Student: The target is a Pseudomonadota protein containing the intracellular domain of the magnesium transporter MgtE: MLFRYFRSDDVFVRALRAAVASHRPAALHALLASHGDRAFAKALSDLSGRVIADALSMLPASNRAGVLNRLSLAARNRLRENEGSHARDSLYARSAASGSPLFLLW

The starting antibody Fv, numbered sequentially along each chain, is: VH: QVQLVQSGAEVKKPGSSVKVSCKASGGTFRDATVSWVRQAPGQGLEWMGGINLFFGVTNYAQKFQGRVTITADESTSTAYMELSSLRSEDTAVYYCARKYFDENDDDSNTEVWGQGTLVTVSS VL: AIRMTQSPSSVSASVGDRVTITCRASQGISDDLAWYQQKPGRAPKLLISTTDIRESGVPSRFSGGGSGRGFTLTISSLQLEDFATYYCQQDFTTPLTFGQGTKVEIK

Co-folded model of the target and the binder:
Amino acid sequence: MLFRYFRSDDVFVRALRAAVASHRPAALHALLASHGDRAFAKALSDLSGRVIADALSMLPASNRAGVLNRLSLAARNRLRENEGSHARDSLYARSAASGSPLFLLW
Amino acid sequence: QVQLVQSGAEVKKPGSSVKVSCKASGGTFRDATVSWVRQAPGQGLEWMGGINLFFGVTNYAQKFQGRVTITADESTSTAYMELSSLRSEDTAVYYCARKYFDENDDDSNTEVWGQGTLVTVSS
Amino acid sequence: AIRMTQSPSSVSASVGDRVTITCRASQGISDDLAWYQQKPGRAPKLLISTTDIRESGVPSRFSGGGSGRGFTLTISSLQLEDFATYYCQQDFTTPLTFGQGTKVEIK
């Protein structure tokens, strides 16, 4: 069981963390393209709100929605809290226009 | 259990718009994505777009970009899909579907569909 | 967008028959494949997610398999209530796309 995580999920998660930490959007795009929205979001869901926000900011806007749809509830909460009090006001306006938080409009 | 109830059938003229509602009863509203899928008579299923209820973020199939607007009202647990510049080929049954993507979520209802709304576009 | 191609387009079968429906994706989609059942005048019903995970209440005669680009839905012993149209659907990436459907008919 634990060995199984080391074989696939750990390698992917490590590559993802490295790409975010090194600010390498092309590497991140390649990881998303090769693994899909579900696996990518699952890997992000183990990370801090700041790292999640950084990763999302490096993706094309068209790809962000698919990843956001698959984040765990805990990860969604960490992401929202990372945006602080100002961004919270933007989240409250989500139903009127597209509802996208400001940090996700990049 | 979550139940989705859609607004009634509509007959529309080309060039007009239609707004279909999808009201959820039961379950946790904000932890879901609502997708809109249509089916022309005798045809298959076509995904139009959806909205993430937690963030209010929408995404649309390229085919409908610019013509479709998906919104939600958390206070009434209702999602909406508006399709503008209607054409005869937009004649279809329009479905909403509510889906959870958090694989760690204990909610036993992972996907629920509305009953469908027939929209007929004719001159 | 990722094209999903089902075969056959239709199959005539009798109660008790084994039915296999194939779905092929235009690119690798890992195991991000779902199967839906739809009866006339009704909304689709999710049967199987993530290639082989049966949804709650779905009979064990329904099974899914495959990976990458090629997937199957198998009904091991067809029942009267199984005569319907079946759709595969990928959720690997947006736009989400469906196969064109396979109609399972009596005889």
């Amino acid at each position: 069981m634990l060995f199984r995580y080391f074989r696939s999920d750990d390698v992917f998660v490590r590559a993802l963390r490295a790409a975010v930490a090194s600010h390498r959007p092309a590497a991140l795009h390649a990881l998303l393209a090769s693994h899909g929205d579900r696996a990518f979001a699952k890997a992000l869901s183990d990370l801090s709100g700041r790292v999640i926000a950084d990763a999302l900011s490096m993706l094309p806007a068209s790809n962000r929605a698919g990843v956001l749809n698959r984040l765990s509830l805990a990860a969604r909460n960490r992401l929202r809290e990372n945006e602080g009090s100002h961004a919270r006001d933007s989240l409250y306006a989500r139903s009127a226009a597209s509802g996208s938080p400001l940090f996700l409009l990049w | 259990q979550v139940q989705l109830v859609q607004s009634g059938a509509e007959v529309k003229k080309p060039g007009s718009s239609v707004k279909v509602s999808c009201k959820a009863s039961g379950g946790t509203f904000r932890d879901a994505t609502v997708s809109w899928v249509r089916q022309a008579p005798g045809q298959g299923l076509e995904w139009m777009g959806g909205i993430n209820l937690f963030f209010g973020v929408t995404n649309y199939a390229q085919k409908f970009q610019g013509r479709v607007t998906i919104t939600a009202d958390e206070s009434t647990s209702t999602a909406y899909m508006e399709l503008s510049s209607l054409r005869s080929e937009d004649t279809a049954v329009y479905y909403c579907a509510r889906k959870y993507f958090d694989e760690n979520d204990d909610d036993s209802n992972t996907e629920v569909w509305g009953q469908g709304t027939l929209v007929t576009v004719s001159s | 967008a990722i094209r999903m191609t089902q075969s056959p387009s239709s199959v005539s079968a009798s109660v008790g028959d084994r039915v296999t429906i194939t779905c092929r994706a235009s690119q690798g989609i890992s195991d991000d494949l779902a199967w839906y059942q739809q009866k006339p005048g009704r909304a689709p019903k999710l049967l199987i997610s993530t290639t082989d995970i049966r949804e709650s209440g779905v009979p064990s005669r329904f099974s899914g398999g495959g990976s990458g680009r090629g997937f199957t839905l198998t009904i091991s012993s067809l029942q009267l209530e199984d005569f319907a149209t079946y759709y595969c659907q990928q959720d690997f990436t947006t736009p989400l796309t469906f196969g064109q459907g396979t109609k399972v008919e009596i005889k």

Tutor: The structures and binding effects here are all computed estimates that only experiments could confirm.

Student: For tighter binding, is a variant with leucine in place of VH Phe54 and glutamine in place of VH Gly56 worth synthesizing?

Tutor: No, it is predicted to bind worse. Phe54 lies against target Leu73, Arg76, Asn77 and Arg80, whereas leucine reaches only Arg80, and Gln56 finds no stable partner. The binder shifts, gaining contacts elsewhere but pulling VH Phe101 off target Asn69 and Arg70. Losing the broad ring may matter, though neither edit is isolated.

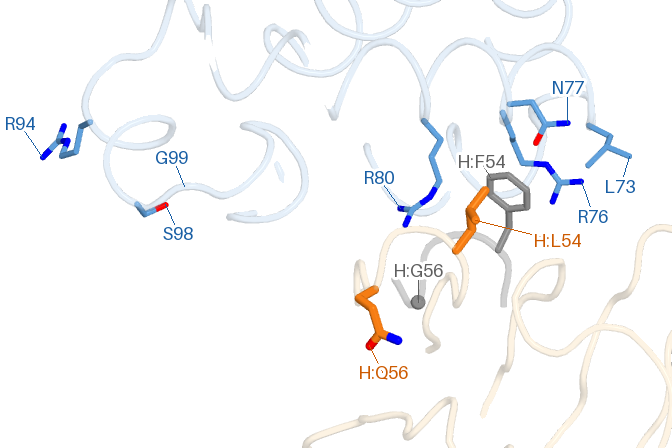
Leucine in place of VH Phe54 and glutamine in place of VH Gly56, with old side chains gray, new ones orange, and target residues, including Leu73, Arg76 and Arg80, blue. Dashes in these pictures mark polar contacts in a single prediction; some don't hold up in repeat predictions, and the text doesn't count them.

Student: Do isoleucine in place of VH Phe101 and tryptophan in place of VL Phe92 weaken binding?

Tutor: Yes, the predicted loss is large. Position 101 trades target Asn69 and Arg70 for Arg76, while tryptophan keeps Phe92's contacts and adds target Ser34. As the binder moves, packing disappears between VH Phe54 and target Asn77, and between VL Asp91 and target Arg70.

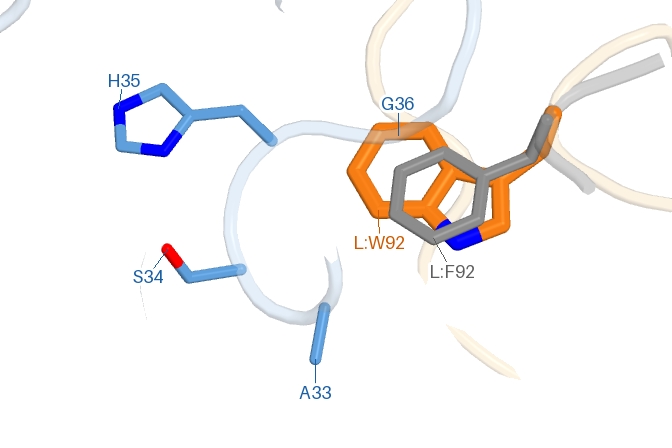
Tryptophan in place of VL Phe92, with target Ser34, His35 and Gly36.

Student: With asparagine in place of VH Thr58 and leucine in place of VL Phe92, should we expect improvement?

Tutor: No, expect a steep decline. Thr58 only grazes target Ala65, while Phe92 rests on target His35 and Gly36. The variant has no reliable modelled placement, so the cause stays open.

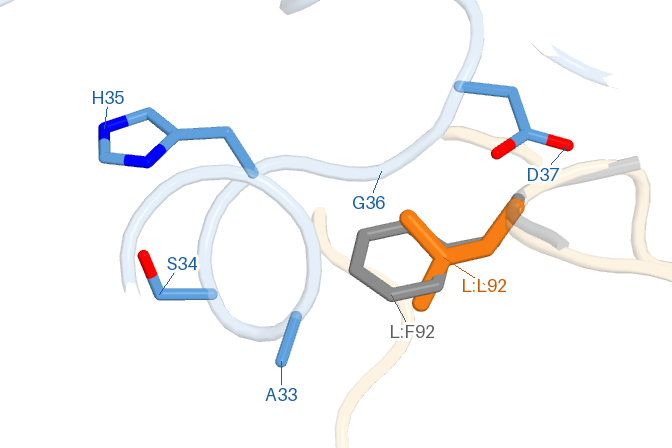
Leucine in place of VL Phe92, overlaid on the baseline pose near target His35, Gly36 and Asp37.

Student: Does aspartate in place of VL Thr50 make a better or a worse binder?

Tutor: A worse one, by prediction. Threonine just brushes target Arg38, and aspartate forms a salt bridge with it. However, VL Asp31 loses its own bridge to that arginine, and VL Asp91 loses packing against target Arg70. The new charge seems to displace an existing partner.

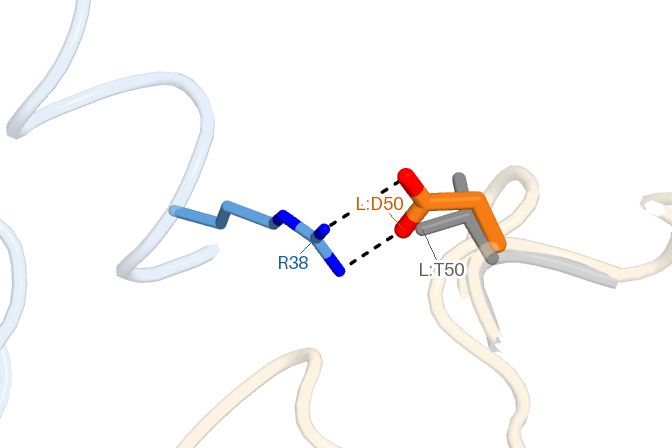
Aspartate in place of VL Thr50, with target Arg38.

Student: With arginine in place of VH Leu53 and serine in place of VL Thr94, is binding less or more avid than the baseline's?

Tutor: Much less avid, as computed. Leu53 has no lasting contact, and Thr94 only skims target Asp37 and Ser62. No dependable pose emerges, and those sparse contacts don't explain the drop.

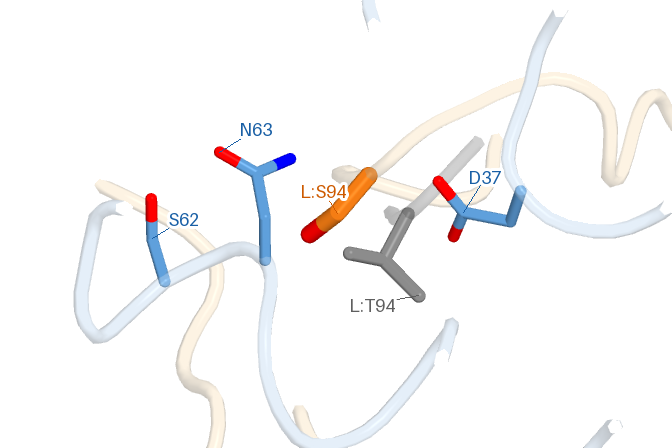
Serine in place of VL Thr94, with target Asp37, Ser62 and Asn63.

Student: Are tyrosine in place of VH Leu53 and leucine in place of VH Thr58 likely to hurt the interaction?

Tutor: Yes, severe harm is predicted, with no trustworthy pose. Neither original residue makes much contact. Larger side chains might disturb their loop, CDR-H2, but that is conjecture.

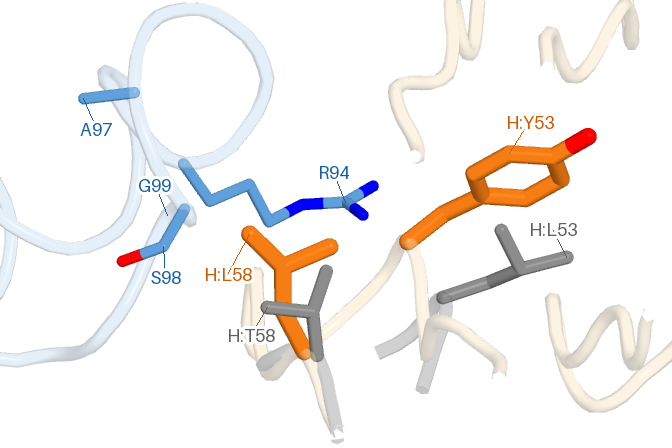
Tyrosine in place of VH Leu53 and leucine in place of VH Thr58, overlaid on the baseline pose with target Arg94, Ser98 and Gly99.

Student: Is it worth making a variant with threonine in place of VH Gly56, tyrosine in place of VL Asp32 and tryptophan in place of VL Phe92?

Tutor: No, it is expected to bind far worse, and its placement is uncertain. Neutral tyrosine cannot reproduce Asp32's salt bridge to target Arg38, although any of the edits could contribute.

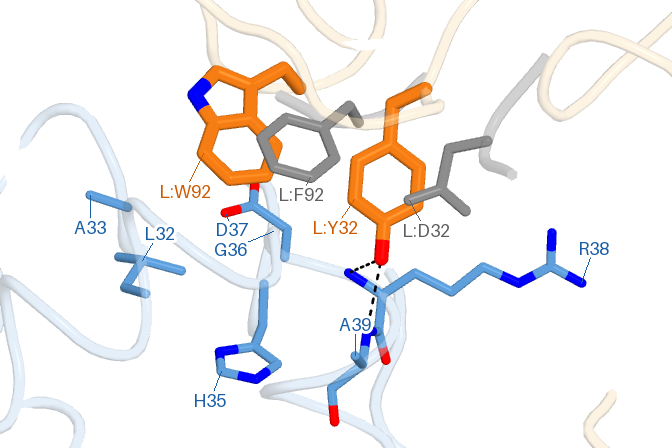
Tyrosine in place of VL Asp32 and tryptophan in place of VL Phe92, with target His35, Asp37 and Arg38.

Student: Does phenylalanine in place of VL Asp32 weaken binding by itself?

Tutor: Yes, predicted binding falls sharply, leaving no convincing pose. Aspartate both nestles against target Arg38 and pairs with its charge. Both aromatic replacements appear in poor variants, suggesting that this position needs a small acidic side chain.

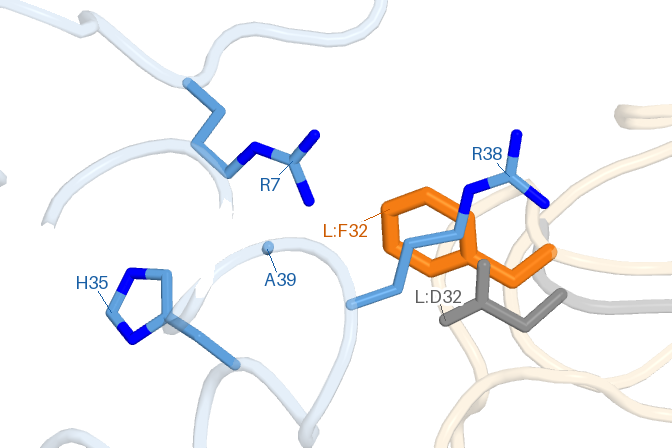
Phenylalanine in place of VL Asp32, with target His35, Arg38 and Ala39.

Student: If we introduce asparagine in place of VH Thr28, should the binder improve?

Tutor: Yes, improvement is expected, and this becomes the baseline. Neither residue holds the target, so the effect looks indirect. The binder resettles: VH Asp102 gains a salt bridge to target Arg70, VH Thr33 meets target Asn69, and VH Phe101 moves from target Arg70 to Arg76. These gains may outweigh the lost packing of VH Phe54 against target Leu73 and VL Asp91 against target Arg70.

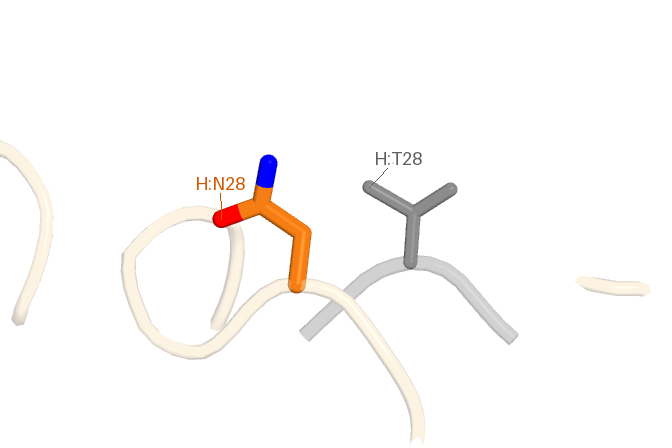
Asparagine in place of VH Thr28, with no target residue close enough to draw.

Student: Is the binder better or worse with tyrosine in place of VH Phe54?

Tutor: Far worse, in the prediction. The ring still lies against target Arg76 and Arg80, and tyrosine adds a hydrogen bond to target Asn77. But the pose changes and VH Asp102 loses its bridge to target Arg70, perhaps costing more than the new bond supplies.

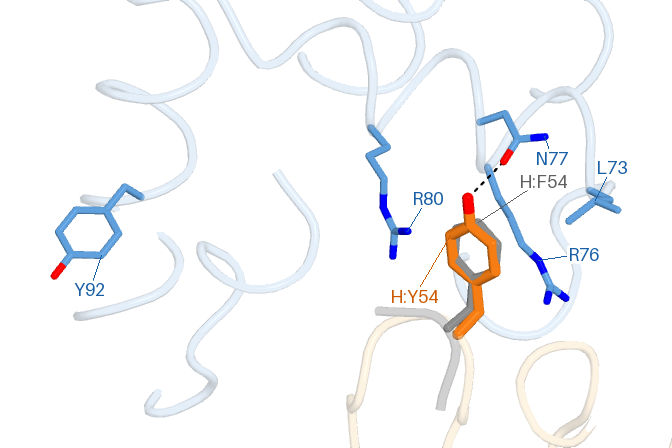
Tyrosine in place of VH Phe54, with target Arg76, Asn77 and Arg80.

Student: Do leucine in place of VL Arg54 and serine in place of VL Thr93 make binding less or more avid?

Tutor: About equally avid, as modelled, so the baseline stays. VL position 54 has no steady contact either way, and serine, like threonine, only grazes target Asp37. VL Thr94 gains a backbone hydrogen bond to that aspartate without evident benefit.

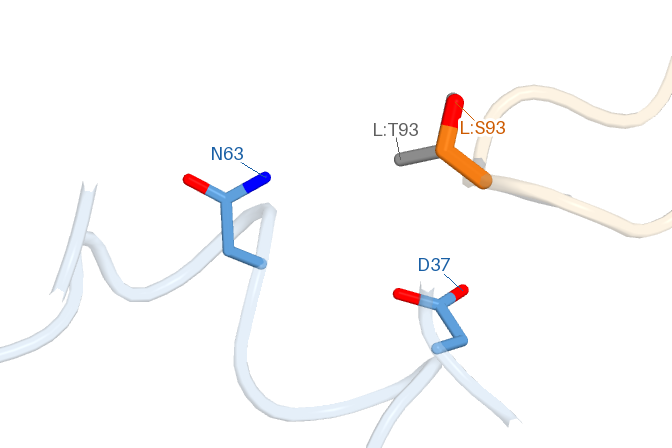
Serine in place of VL Thr93, with target Asp37 and Asn63.

Student: Is aspartate in place of both VH Asn52 and VH Glu103 likely to hurt?

Tutor: Yes, it is predicted to hurt. Position 52 exchanges hydrogen bonds to target Asn69 and the Leu68 backbone for a salt bridge to target Arg76. The shorter acid at 103 loses its own bridge to that arginine, and in the shifted pose VH Asp102 loses its bridge to target Arg70. The new pairing apparently fails to cover those losses.

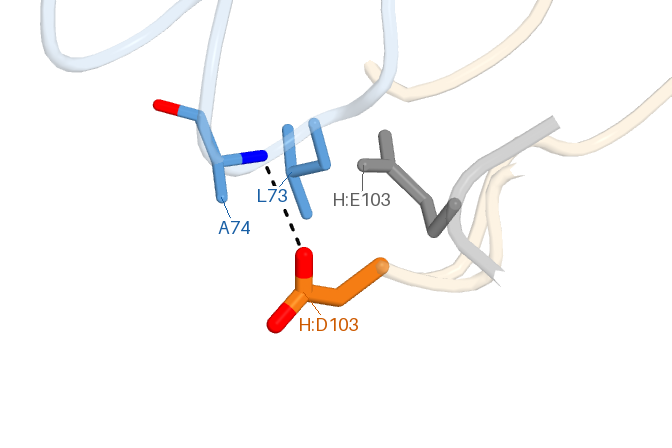
Aspartate in place of VH Glu103, with the old binder overlaid on the new pose near target Leu73 and Ala74.

Student: Is a variant with leucine in place of VH Tyr100, leucine in place of VL Arg54 and serine in place of VL Thr93 worth synthesizing?

Tutor: Yes, tighter binding is predicted, and all three edits enter the baseline. The VL pair alone makes little difference, which points to VH Leu100, by itself or in combination. Neither tyrosine nor leucine there engages the target steadily, so contacts don't explain the gain.

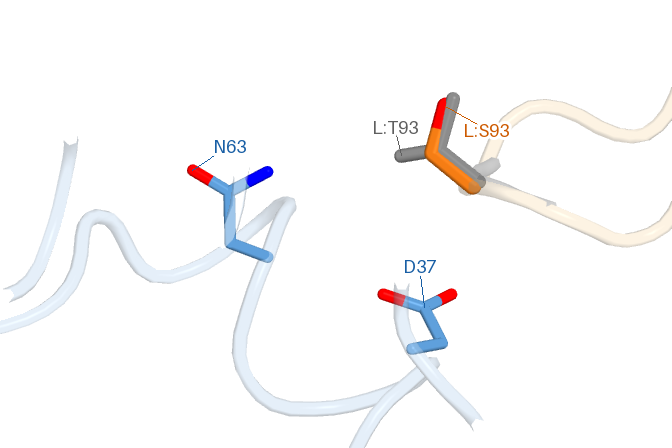
Serine in place of VL Thr93, beside target Asp37 and Asn63.

Student: Do histidine in place of VH Asn59 and phenylalanine in place of VH Glu103 weaken binding?

Tutor: Yes, the computed loss is large, and the pose is unresolved. Asn59 sits against target Ala65, while Glu103 leans on target Leu73 and pairs with Arg76. Phenylalanine cannot supply that charge, though histidine may share the blame.

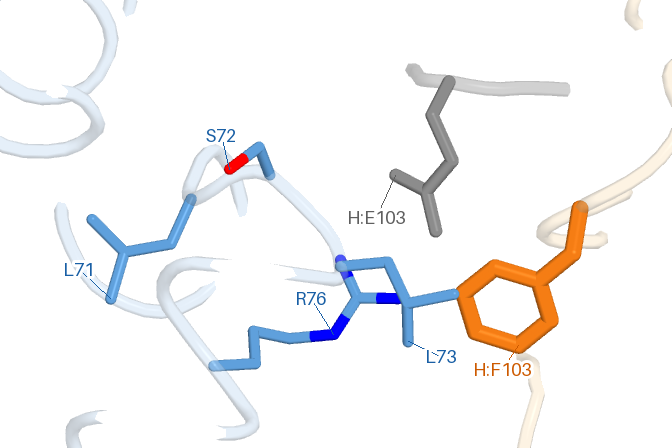
Phenylalanine in place of VH Glu103, overlaid on the baseline pose near target Leu73 and Arg76.

Student: Should we expect improvement from glycine in place of VL Phe92?

Tutor: No, expect no meaningful change, so phenylalanine stays. Its packing against target Ala33, His35 and Gly36 disappears, and the backbone bonds to target Asn63 instead of Asp37. The shifted binder loses some CDR-H2 contacts, but VH Asp102 pairs with target Arg38 and VL Ser30 bonds to the target backbone, which may compensate.

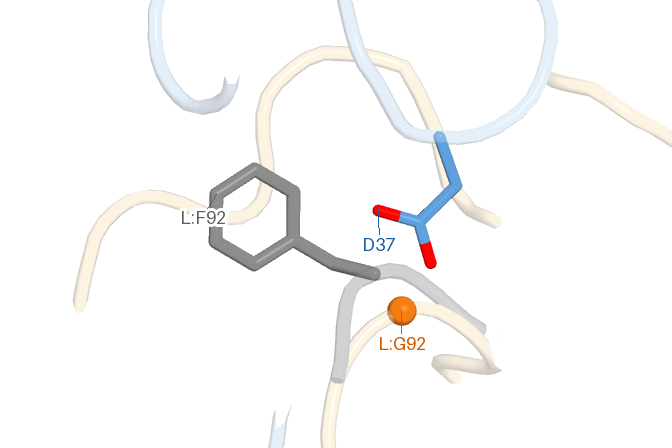
Glycine in place of VL Phe92, with the old binder overlaid on the new pose near target Asp37.

Student: Does serine in place of both VH Thr58 and VH Thr110 give a better or a worse binder?

Tutor: A better one, by prediction, and both edits are kept. Each removes a methyl group and retains a hydroxyl. Neither serine has a stable target contact, and VH Val57 leaves target Ala65, so the contacts offer no explanation.

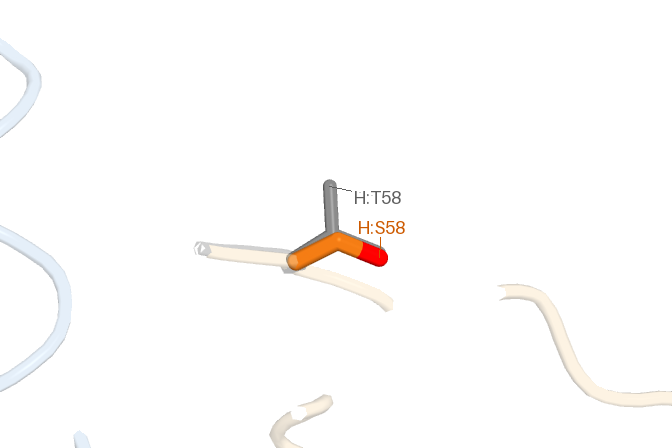
Serine in place of VH Thr58, with no target residue near enough to show.

Student: Which design is best overall?

Tutor: This last baseline, predicted to bind far better than the start: VH: QVQLVQSGAEVKKPGSSVKVSCKASGGNFRDATVSWVRQAPGQGLEWMGGINLFFGVSNYAQKFQGRVTITADESTSTAYMELSSLRSEDTAVYYCARKLFDENDDDSNSEVWGQGTLVTVSS VL: AIRMTQSPSSVSASVGDRVTITCRASQGISDDLAWYQQKPGRAPKLLISTTDILESGVPSRFSGGGSGRGFTLTISSLQLEDFATYYCQQDFSTPLTFGQGTKVEIK

It carries VH Asn28, Ser58, Leu100 and Ser110, plus VL Leu54 and Ser93, and its interface is modelled with confidence.

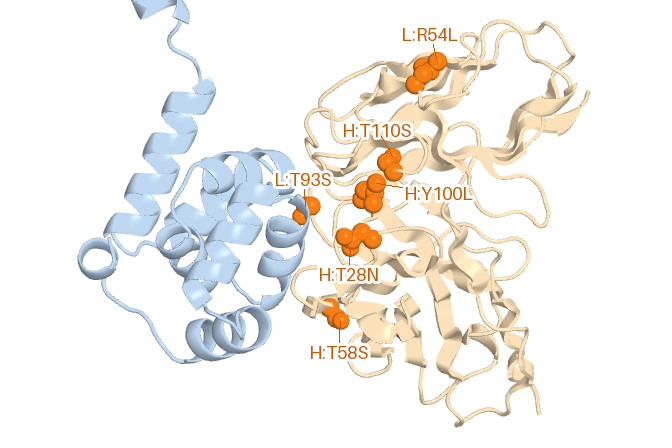
The final complex, with the target pale blue, the binder pale orange and side chains that differ from the start as orange spheres.

Student: What does this target want from a binder?

Tutor: The predictions favor acidic side chains facing its helical arginines: VL Asp31 and Asp32 for target Arg38, VL Asp91 and VH Asp102 for target Arg70, and VH Glu103 for target Arg76. They also favor aromatic packing, with VH Phe54, Phe55 and Phe101 together covering target Leu68, Asn69, Arg76, Leu79 and Arg80, and a neutral amide at VH Asn52 to bond with target Leu68 and Asn69. VL Phe92 covers target His35 and Gly36, though its ring appears dispensable.

They argue against aromatics replacing those acids, against altering VH Phe54, and against new bonds that come at the expense of existing salt bridges. The predicted gains come from edits at positions with little or no direct contact, leaving the main interface side chains in place.